User: The site on this bacterial transcription initiation protein is largely helical, with acidic side chains and arginines around small nonpolar patches. How can an antibody Fv pair with those charges while covering the surface between them?

The target is: MTKYLISFPSAAMQVPANEMEAVSEDSHAAIRQAKEAGVYVFGGGIDESVPPVLVSADGTTAQGGYPWAPPINGGFAVFEVPTREEAIAWAARLARACRCDQELRVFGFDPES

The starting Fv is: VH: EVQLQQSGPELVQPGASVKISCKTSGYTGKYDTVHWVKQSHGKSLEWIGGIAISYGETSYKQSFKDKATLTVDKSSSTAYMELNSLTSEDSAVYYCATKVFKYWGQGTLVTVSA VL: DILLTQSPAILSVSPGERVSFSCRASQSVDDFLHWFQQRINGSPRLLIEYASTLASGIPSRFSGSGSGTDFTLTINSVESEDIADYYCQQRFSTPPTFGSGTKLEIK

Predicted starting complex, target first:
């Protein structure tokens, strides 16, 4: 079994306000179906109302993230499936439910995780 | 437990306008949308349009763009649909629905008399 | 616009019989197809969402199946309170559309 990250940045979701309720319901339905199929690990949206901080080894914080990196926002989900073909199928289903393309990435195998 | 209460039946003359109200019974989410649906006697349900309560943003089925105008009073959680230039073809029951068609109002009968 | 075609227009059955309603979409809607019941003088009532998920408060004699373009609503053992019109709906593509409906009659 391999873990995959399926995500989209906030700007990729170009949905009018009067259609967002349906998109939210369809996305949650896709997540419920993934849970029923036993392939859903975790997911959620980044809460942009809570600003990120950069934390040093001594526990001190600086406001924001790395200034040279693009911000991390949008929706994220981790799926565990046997094949990349299955991961693509779930990503396609999420793309239809969310009305935007989904980025698919694979996690390296780590038995400690 | 969302309840939708629509205004009462309307008997109107051709060429007139009518404004139907749809009041929700409670707070709705950020993107809650009121949909309006027409049902002529003995016919299927036809989506007219929708309005996002908090944003006021609207969308319409193309055939209703010149017939219907959707508005909302956010402070009272009340959506409105105005139908203009009424003809006998506009005689129908009009429903509002919310939570993606999970909850429906009781319907408002509009009768356009000759 | 996605056309939903329901058949037959009228179903006439005896109490306790199994009955099935057909809905066909003009293009794939995946499983984003929903079913409603409307009794005489009543408002539409959600029965099934996402092709097969029973809505809250709906009796287990109702079930749904299908994906893509062909969908079925089934009542396993019809009761007199099931006399109504039944509609399929898609809201996957704007505008949302409803099928033409199937009237259920009890002999």
């Amino acid at each position: 079994m391999t873990k995959y990250l399926i995500s989209f940045p906030s700007a990729a979701m170009q949905v009018p306000a009067n259609e967002m309720e349906a998109v939210s319901e369809d996305s949650h339905a896709a997540i419920r179906q993934a849970k029923e199929a036993g392939v859903y690990v975790f997911g959620g949206g980044i809460d942009e109302s809570v600003p990120p901080v950069l934390v040093s080894a001594d526990g001190t914080t600086a406001q924001g993230g790395y200034p040279w990196a693009p911000p991390i926002n949008g929706g994220f989900a981790v799926f565990e499936v046997p094949t990349r073909e299955e991961a693509i199928a779930w990503a396609a289903r999420l793309a239809r439910a969310c009305r935007c393309d989904q980025e698919l990435r694979v996690f390296g195998f780590d038995p400690e995780s | 437990e969302v309840q939708l209460q629509q205004s009462g039946p309307e008997l109107v003359q051709p060429g007139a306008s009518v404004k139907i109200s749809c009041k929700t019974s409670g707070y709705t989410g950020k993107y809650d949308t009121v949909h309006w649906v027409k049902q002529s006697h003995g016919k299927s349900l036809e989506w007219i349009g929708g309005i996002a309560i908090s944003y006021g943003e609207t969308s319409y089925k193309q055939s209703f763009k010149d017939k219907a105008t959707l508005t909302v009073d956010k402070s009272s959680s009340t959506a409105y649909m105005e139908l203009n230039s009424l003809t006998s073809e506009d005689s129908a029951v009009y429903y509002c629905a919310t939570k993606v068609f999970k909850y429906w109002g009781q319907g408002t009968l509009v009768t356009v008399s000759a | 616009d996605i056309l939903l075609t329901q058949s037959p227009a009228i179903l006439s059955v005896s109490p306790g019989e199994r009955v099935s309603f057909s809905c066909r979409a003009s293009q794939s809607v995946d499983d984003f197809l929903h079913w409603f019941q409307q009794r005489i003088n009543g408002s539409p009532r959600l029965l099934i969402e996402y092709a097969s998920t029973l809505a809250s408060g709906i009796p287990s004699r109702f079930s749904g199946s299908g994906s893509g373009t062909d969908f079925t609503l089934t009542i396993n053992s019809v009761e007199s309170e099931d006399i109504a019109d039944y509609y399929c709906q898609q809201r996957f593509s704007t505008p949302p559309t409803f099928g033409s409906g199937t009237k259920l009659e009890i002999k």

Model: Charged groups that lose water generally need new partners, so each mutation is a question of both shape and polarity. All structures and outcomes here are computed predictions about the interface, not measurements. H: and L: mark the binder's heavy and light chains, and target residues have no prefix. Numbering runs sequentially along each chain. Each mutant is compared with the parent, the best design so far.

User: L:D30 forms salt bridges with R93 and R96, and L:F32 rests against D26 and A97. Is D to Y at position L:30, with F to A at position L:32, a good or bad idea?

Model: Neither, really. Predicted binding holds steady, and the parent stays. L:Y30 lies against R96 without the salt bridges, while L:A32 has no lasting contact. Neither original side chain seems essential.

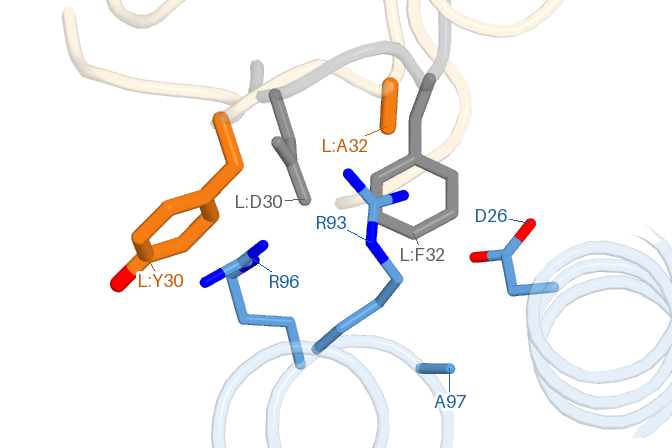
D to Y at L:30 and F to A at L:32 near D26, R93, R96 and A97, with old side chains gray, new ones orange and target residues blue. These views use one predicted model apiece and draw its polar contacts as dashes; the text counts only contacts that most of the models share.

User: H:Y31 covers A17, M20 and E21, and L:R91 pairs with D26. With Y to V at position H:31 and R to I at position L:91, would the complex be more or less stable?

Model: Far less stable, by prediction. The mutant cannot be placed reliably on the target, so its contacts are unknown. Either the lost ring or the lost charge could be responsible.

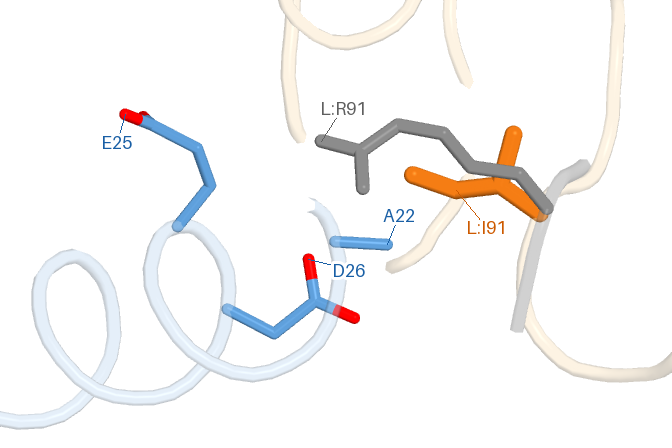
R to I at L:91, overlaid on the parent's pose near A22, E25 and D26.

User: H:V100 sits against E21, A22 and E25. Is V to T at position H:100 enhancing, neutral or detrimental?

Model: Neutral for computed affinity. Threonine still touches E21 and A22, a backbone hydrogen bond to E21 appears, and H:K102 pairs with E25. Its similarity to valine in shape probably explains the tolerance.

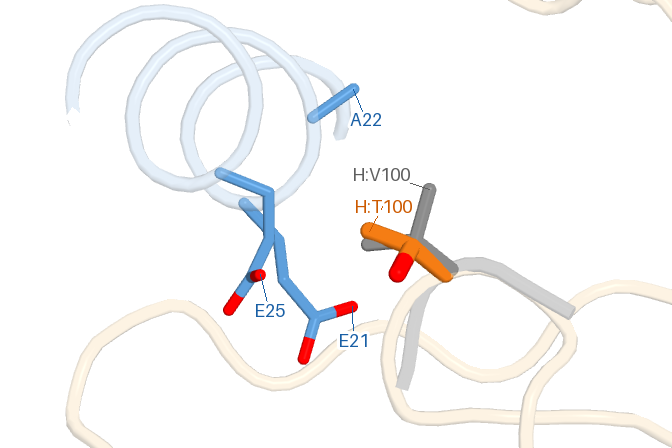
V to T at H:100 beside E21, A22 and E25.

User: H:K99 only grazes E21. Should K to Y at position H:99 be considered a downgrade from the parent?

Model: Yes, a predicted downgrade. Tyrosine finds no steady partner, and H:Y31 loses A17 and M20, although its neighbours gain hydrogen bonds to E21. The ring may disturb the loops, or a positive charge may suit this acidic patch better.

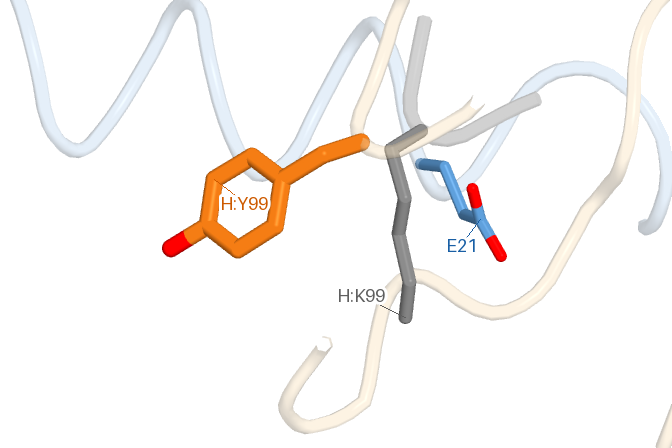
K to Y at H:99 near E21.

User: What happens to binding with R to I at position L:91 alone, replacing the salt-bridge partner of D26?

Model: It is predicted to fall sharply, with no dependable bound arrangement. This mutation is therefore damaging by itself, plausibly because a short, branched hydrocarbon is a poor neighbour for an acidic surface.

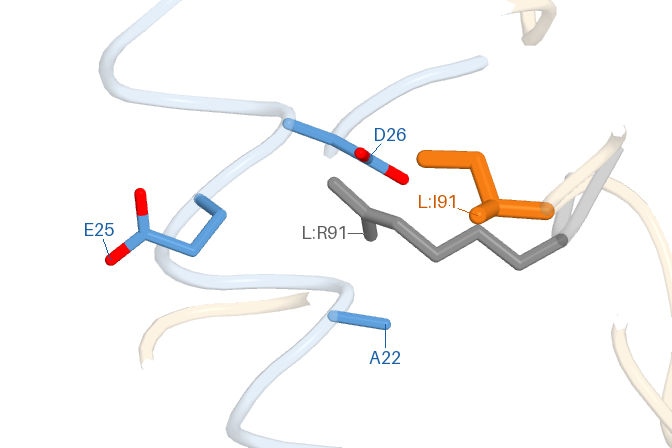
R to I at L:91 near A22, E25 and D26.

User: H:S59 hydrogen-bonds to N18. L:Y50 lies against D26 and A29, hydrogen-bonding to the D26 side chain and the backbone of E25 and D26. Would binding suffer with S to T at position H:59 and Y to K at position L:50?

Model: Yes, modelled binding suffers badly, and the docking becomes uncertain. Flexible lysine probably cannot reproduce tyrosine's fit, despite its complementary charge, but the two mutations are not separated here.

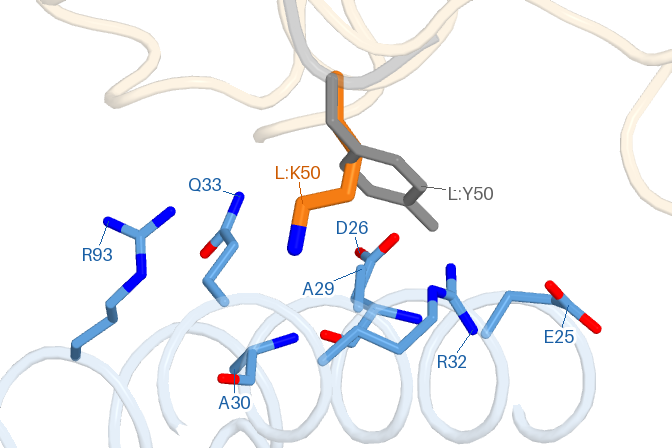
Y to K at L:50, overlaid on the parent's pose near E25, D26 and A29.

User: Is Y to S at position H:31, removing the ring over A17, M20 and E21, a good idea alongside S to T at position H:59, the partner of N18?

Model: A bad idea, as predicted binding drops steeply. H:S31 merely brushes E21, while H:T59 keeps the hydrogen bond to N18. That points to lost aromatic packing, though threonine's extra methyl could also contribute.

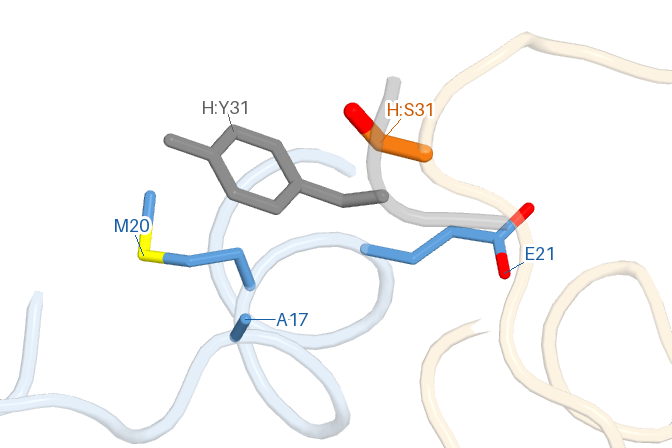
Y to S at H:31 beside A17, M20 and E21.

User: Would D to G at position L:30, removing the acid that pairs with R93 and R96, make the complex more or less stable?

Model: About equally stable in the model. Glycine hardly reaches R96, and L:D31 and L:Y50 each lose hydrogen bonding. The salt bridges may add little because water competes well for those charges.

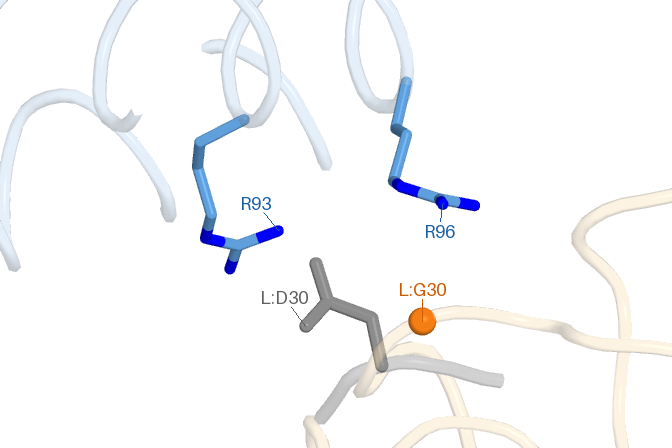
D to G at L:30 near R93 and R96.

User: H:E57 touches P16 and A17 and hydrogen-bonds to the A17 backbone. L:D31 hydrogen-bonds to Q33 and pairs with R93. How would you classify E to T at position H:57 with D to K at position L:31?

Model: Neutral for predicted affinity. H:T57 rests against N18 instead, and L:K31 only skims Q33 and R93. Tolerance of a charge reversal suggests that this part of the interface is forgiving.

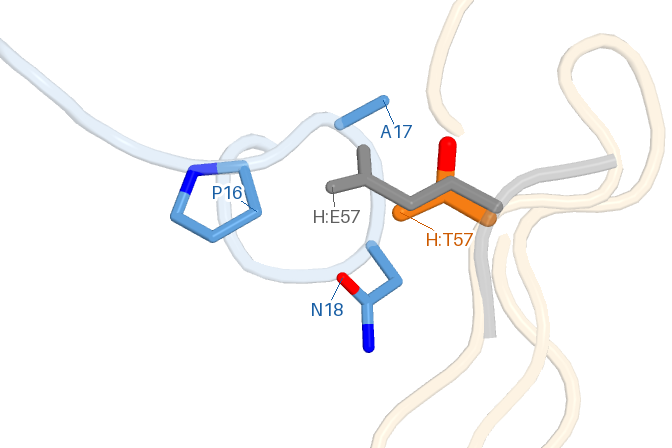
E to T at H:57 beside P16, A17 and N18.

User: L:D30 pairs with R93 and R96, while L:Y50 engages E25, D26 and A29. Is D to T at position L:30 with Y to F at position L:50 a downgrade?

Model: Yes, a large predicted downgrade, leaving no trustworthy placement. Since L:30 tolerates glycine and tyrosine, suspicion falls on the missing hydroxyl at L:50, without which the side chain cannot hydrogen-bond.

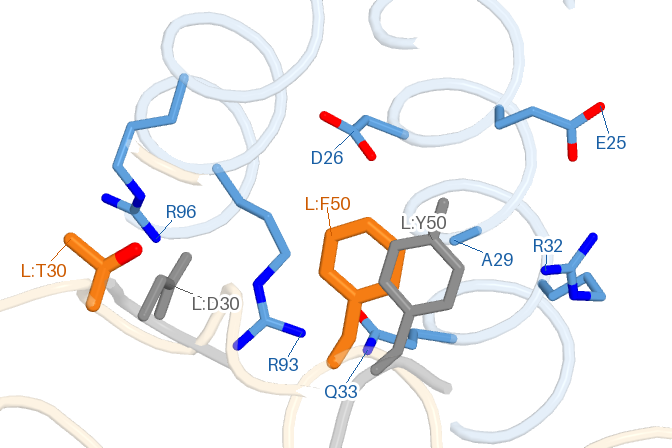
Y to F at L:50 and D to T at L:30 near E25, D26, A29, R93 and R96.

User: L:D31 contacts Q33 and R93, and L:F32 contacts D26 and A97. What happens with D to V at position L:31 and F to S at position L:32?

Model: Binding is expected to stay put. Valine just reaches Q33, serine has no lasting contact, and L:R91 loses its salt bridge to D26. A new pairing of H:K102 with E25 may compensate. The damage from isoleucine at L:91 may thus involve more than a missing bridge.

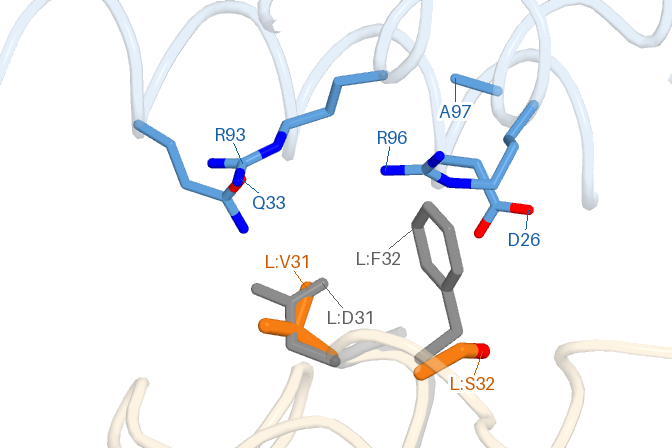
F to S at L:32 and D to V at L:31 near D26, Q33, R93 and A97.

User: L:Y50 hydrogen-bonds to E25 and D26, and L:F92 leans on R96. Would binding suffer with Y to S at position L:50 and F to W at position L:92?

Model: Yes, predicted binding suffers severely, and no convincing complex emerges. Serine has a hydroxyl but probably cannot put it where tyrosine does. Crowding by tryptophan remains another possibility.

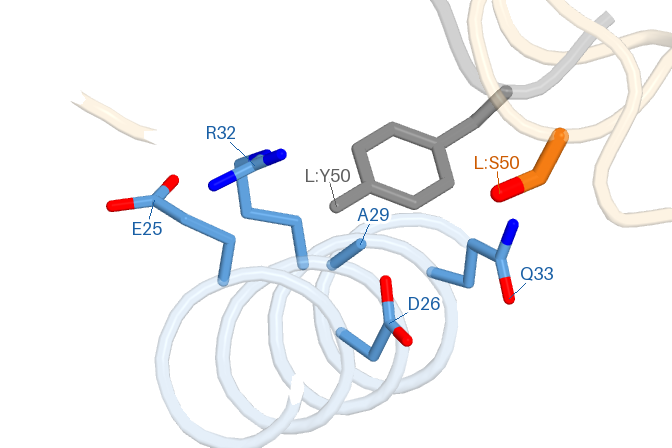
Y to S at L:50 near E25, D26 and A29.

User: H:Y31 covers A17, M20 and E21, and L:F92 meets R96. Is Y to W at position H:31 with F to G at position L:92 a good or bad idea?

Model: Neither. Computed binding holds steady, so the starting design remains the parent. Tryptophan covers the same patch, suggesting that another large aromatic can serve there. The L:G92 backbone hydrogen-bonds to R99, while L:R91 again loses its bridge to D26.

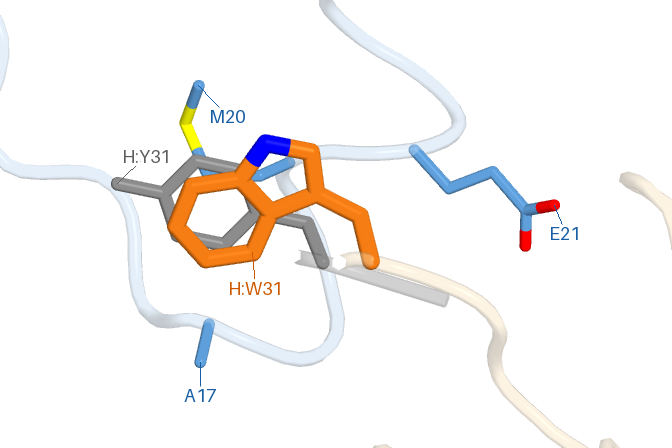
Y to W at H:31 beside A17, M20 and E21.

User: H:Y55 rests on A17, and L:T53 has no steady target contact. With Y to F at position H:55 and T to E at position L:53, is the complex more or less stable?

Model: More stable, by prediction, and both mutations enter the parent. H:F55 keeps the A17 contact, while L:E53 forms a salt bridge with R32. The longer, charged side chain is a plausible source of the gain, but removing the hydroxyl near nonpolar A17 could also help.

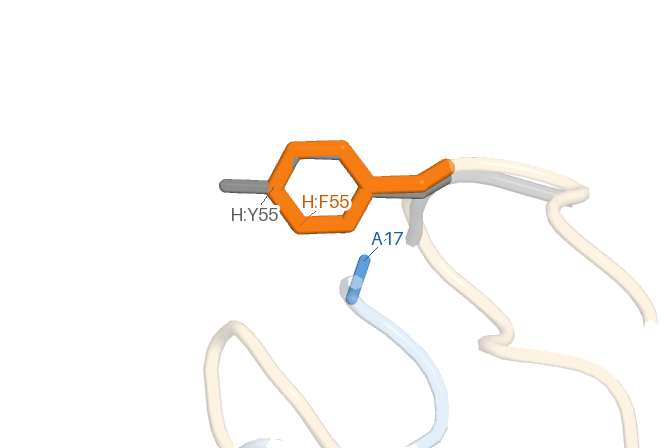
Y to F at H:55 beside A17.

User: L:F32 lies against D26 and A97. Is F to Y at position L:32 enhancing, neutral or detrimental?

Model: Enhancing for predicted affinity, and this mutant becomes the parent. Tyrosine contacts D26 and R96, and H:K99 gains a salt bridge with E21, although L:R91 now approaches the like-charged R99. A more polar ring may suit these charged neighbours. Since alanine and serine are tolerated here in paired mutants, it looks helpful rather than essential.

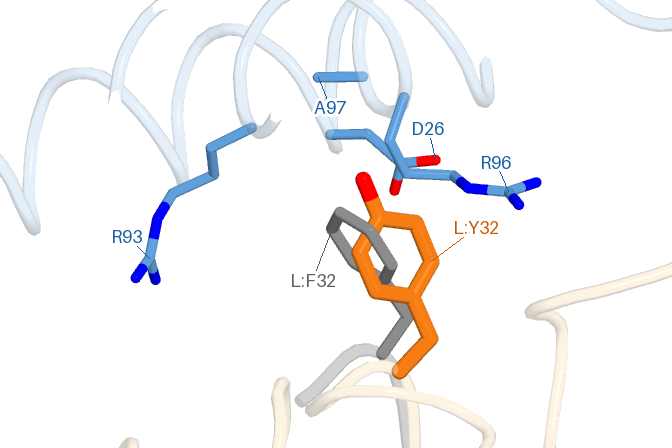
F to Y at L:32 near D26, R93, R96 and A97.

User: H:D32 sits close to the like-charged E21, and L:E53 pairs with R32. Is D to R at position H:32 with E to T at position L:53 a downgrade?

Model: No, essentially a lateral move in the predictions, so the parent stays. H:R32 only grazes E21, which gains contact with H:Y27. The L:53 bridge disappears, and H:K99 trades its bridge to E21 for a backbone hydrogen bond. Relief of repulsion may offset these losses, or both mutations may matter little.

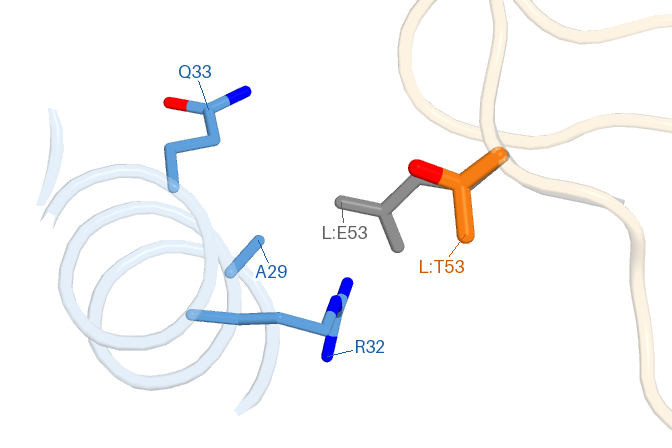
E to T at L:53 near A29, R32 and Q33.

User: Which design is best overall, and what does this target want from a binder?

Model: The best predicted design carries Y to F at position H:55, T to E at position L:53 and F to Y at position L:32, and its interface is modelled with confidence.

Its sequence is: VH: EVQLQQSGPELVQPGASVKISCKTSGYTGKYDTVHWVKQSHGKSLEWIGGIAISFGETSYKQSFKDKATLTVDKSSSTAYMELNSLTSEDSAVYYCATKVFKYWGQGTLVTVSA VL: DILLTQSPAILSVSPGERVSFSCRASQSVDDYLHWFQQRINGSPRLLIEYASELASGIPSRFSGSGSGTDFTLTINSVESEDIADYYCQQRFSTPPTFGSGTKLEIK

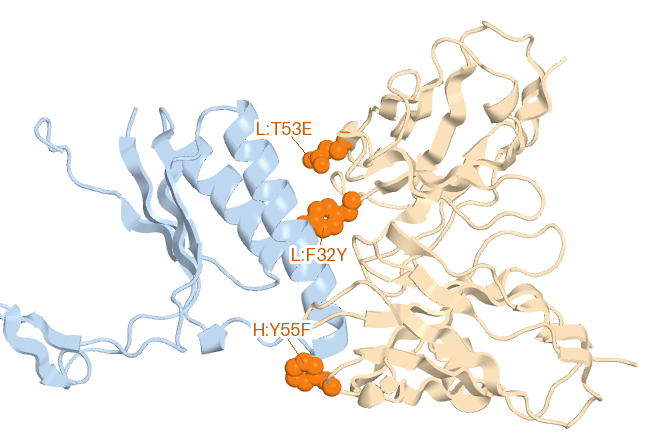
The final complex, with the target pale blue, the binder pale orange and side chains that differ from the start as orange spheres.

The predictions favor an interface built around the target's D26, with arginine at L:91 and tyrosine at L:50, plus a large aromatic at H:31 over A17 and M20. The evidence for L:50 and H:31 comes only from paired mutations. They also favor lysine at H:99 near E21, tyrosine at L:32 against D26 and R96, and the combination of phenylalanine at H:55 with glutamate at L:53 facing R32.

Positions L:30, L:31, H:57 and H:100 appear more permissive. The changes to avoid, by these predictions, are isoleucine at L:91, tyrosine at H:99, small side chains at H:31, and loss of either the ring or the hydroxyl at L:50.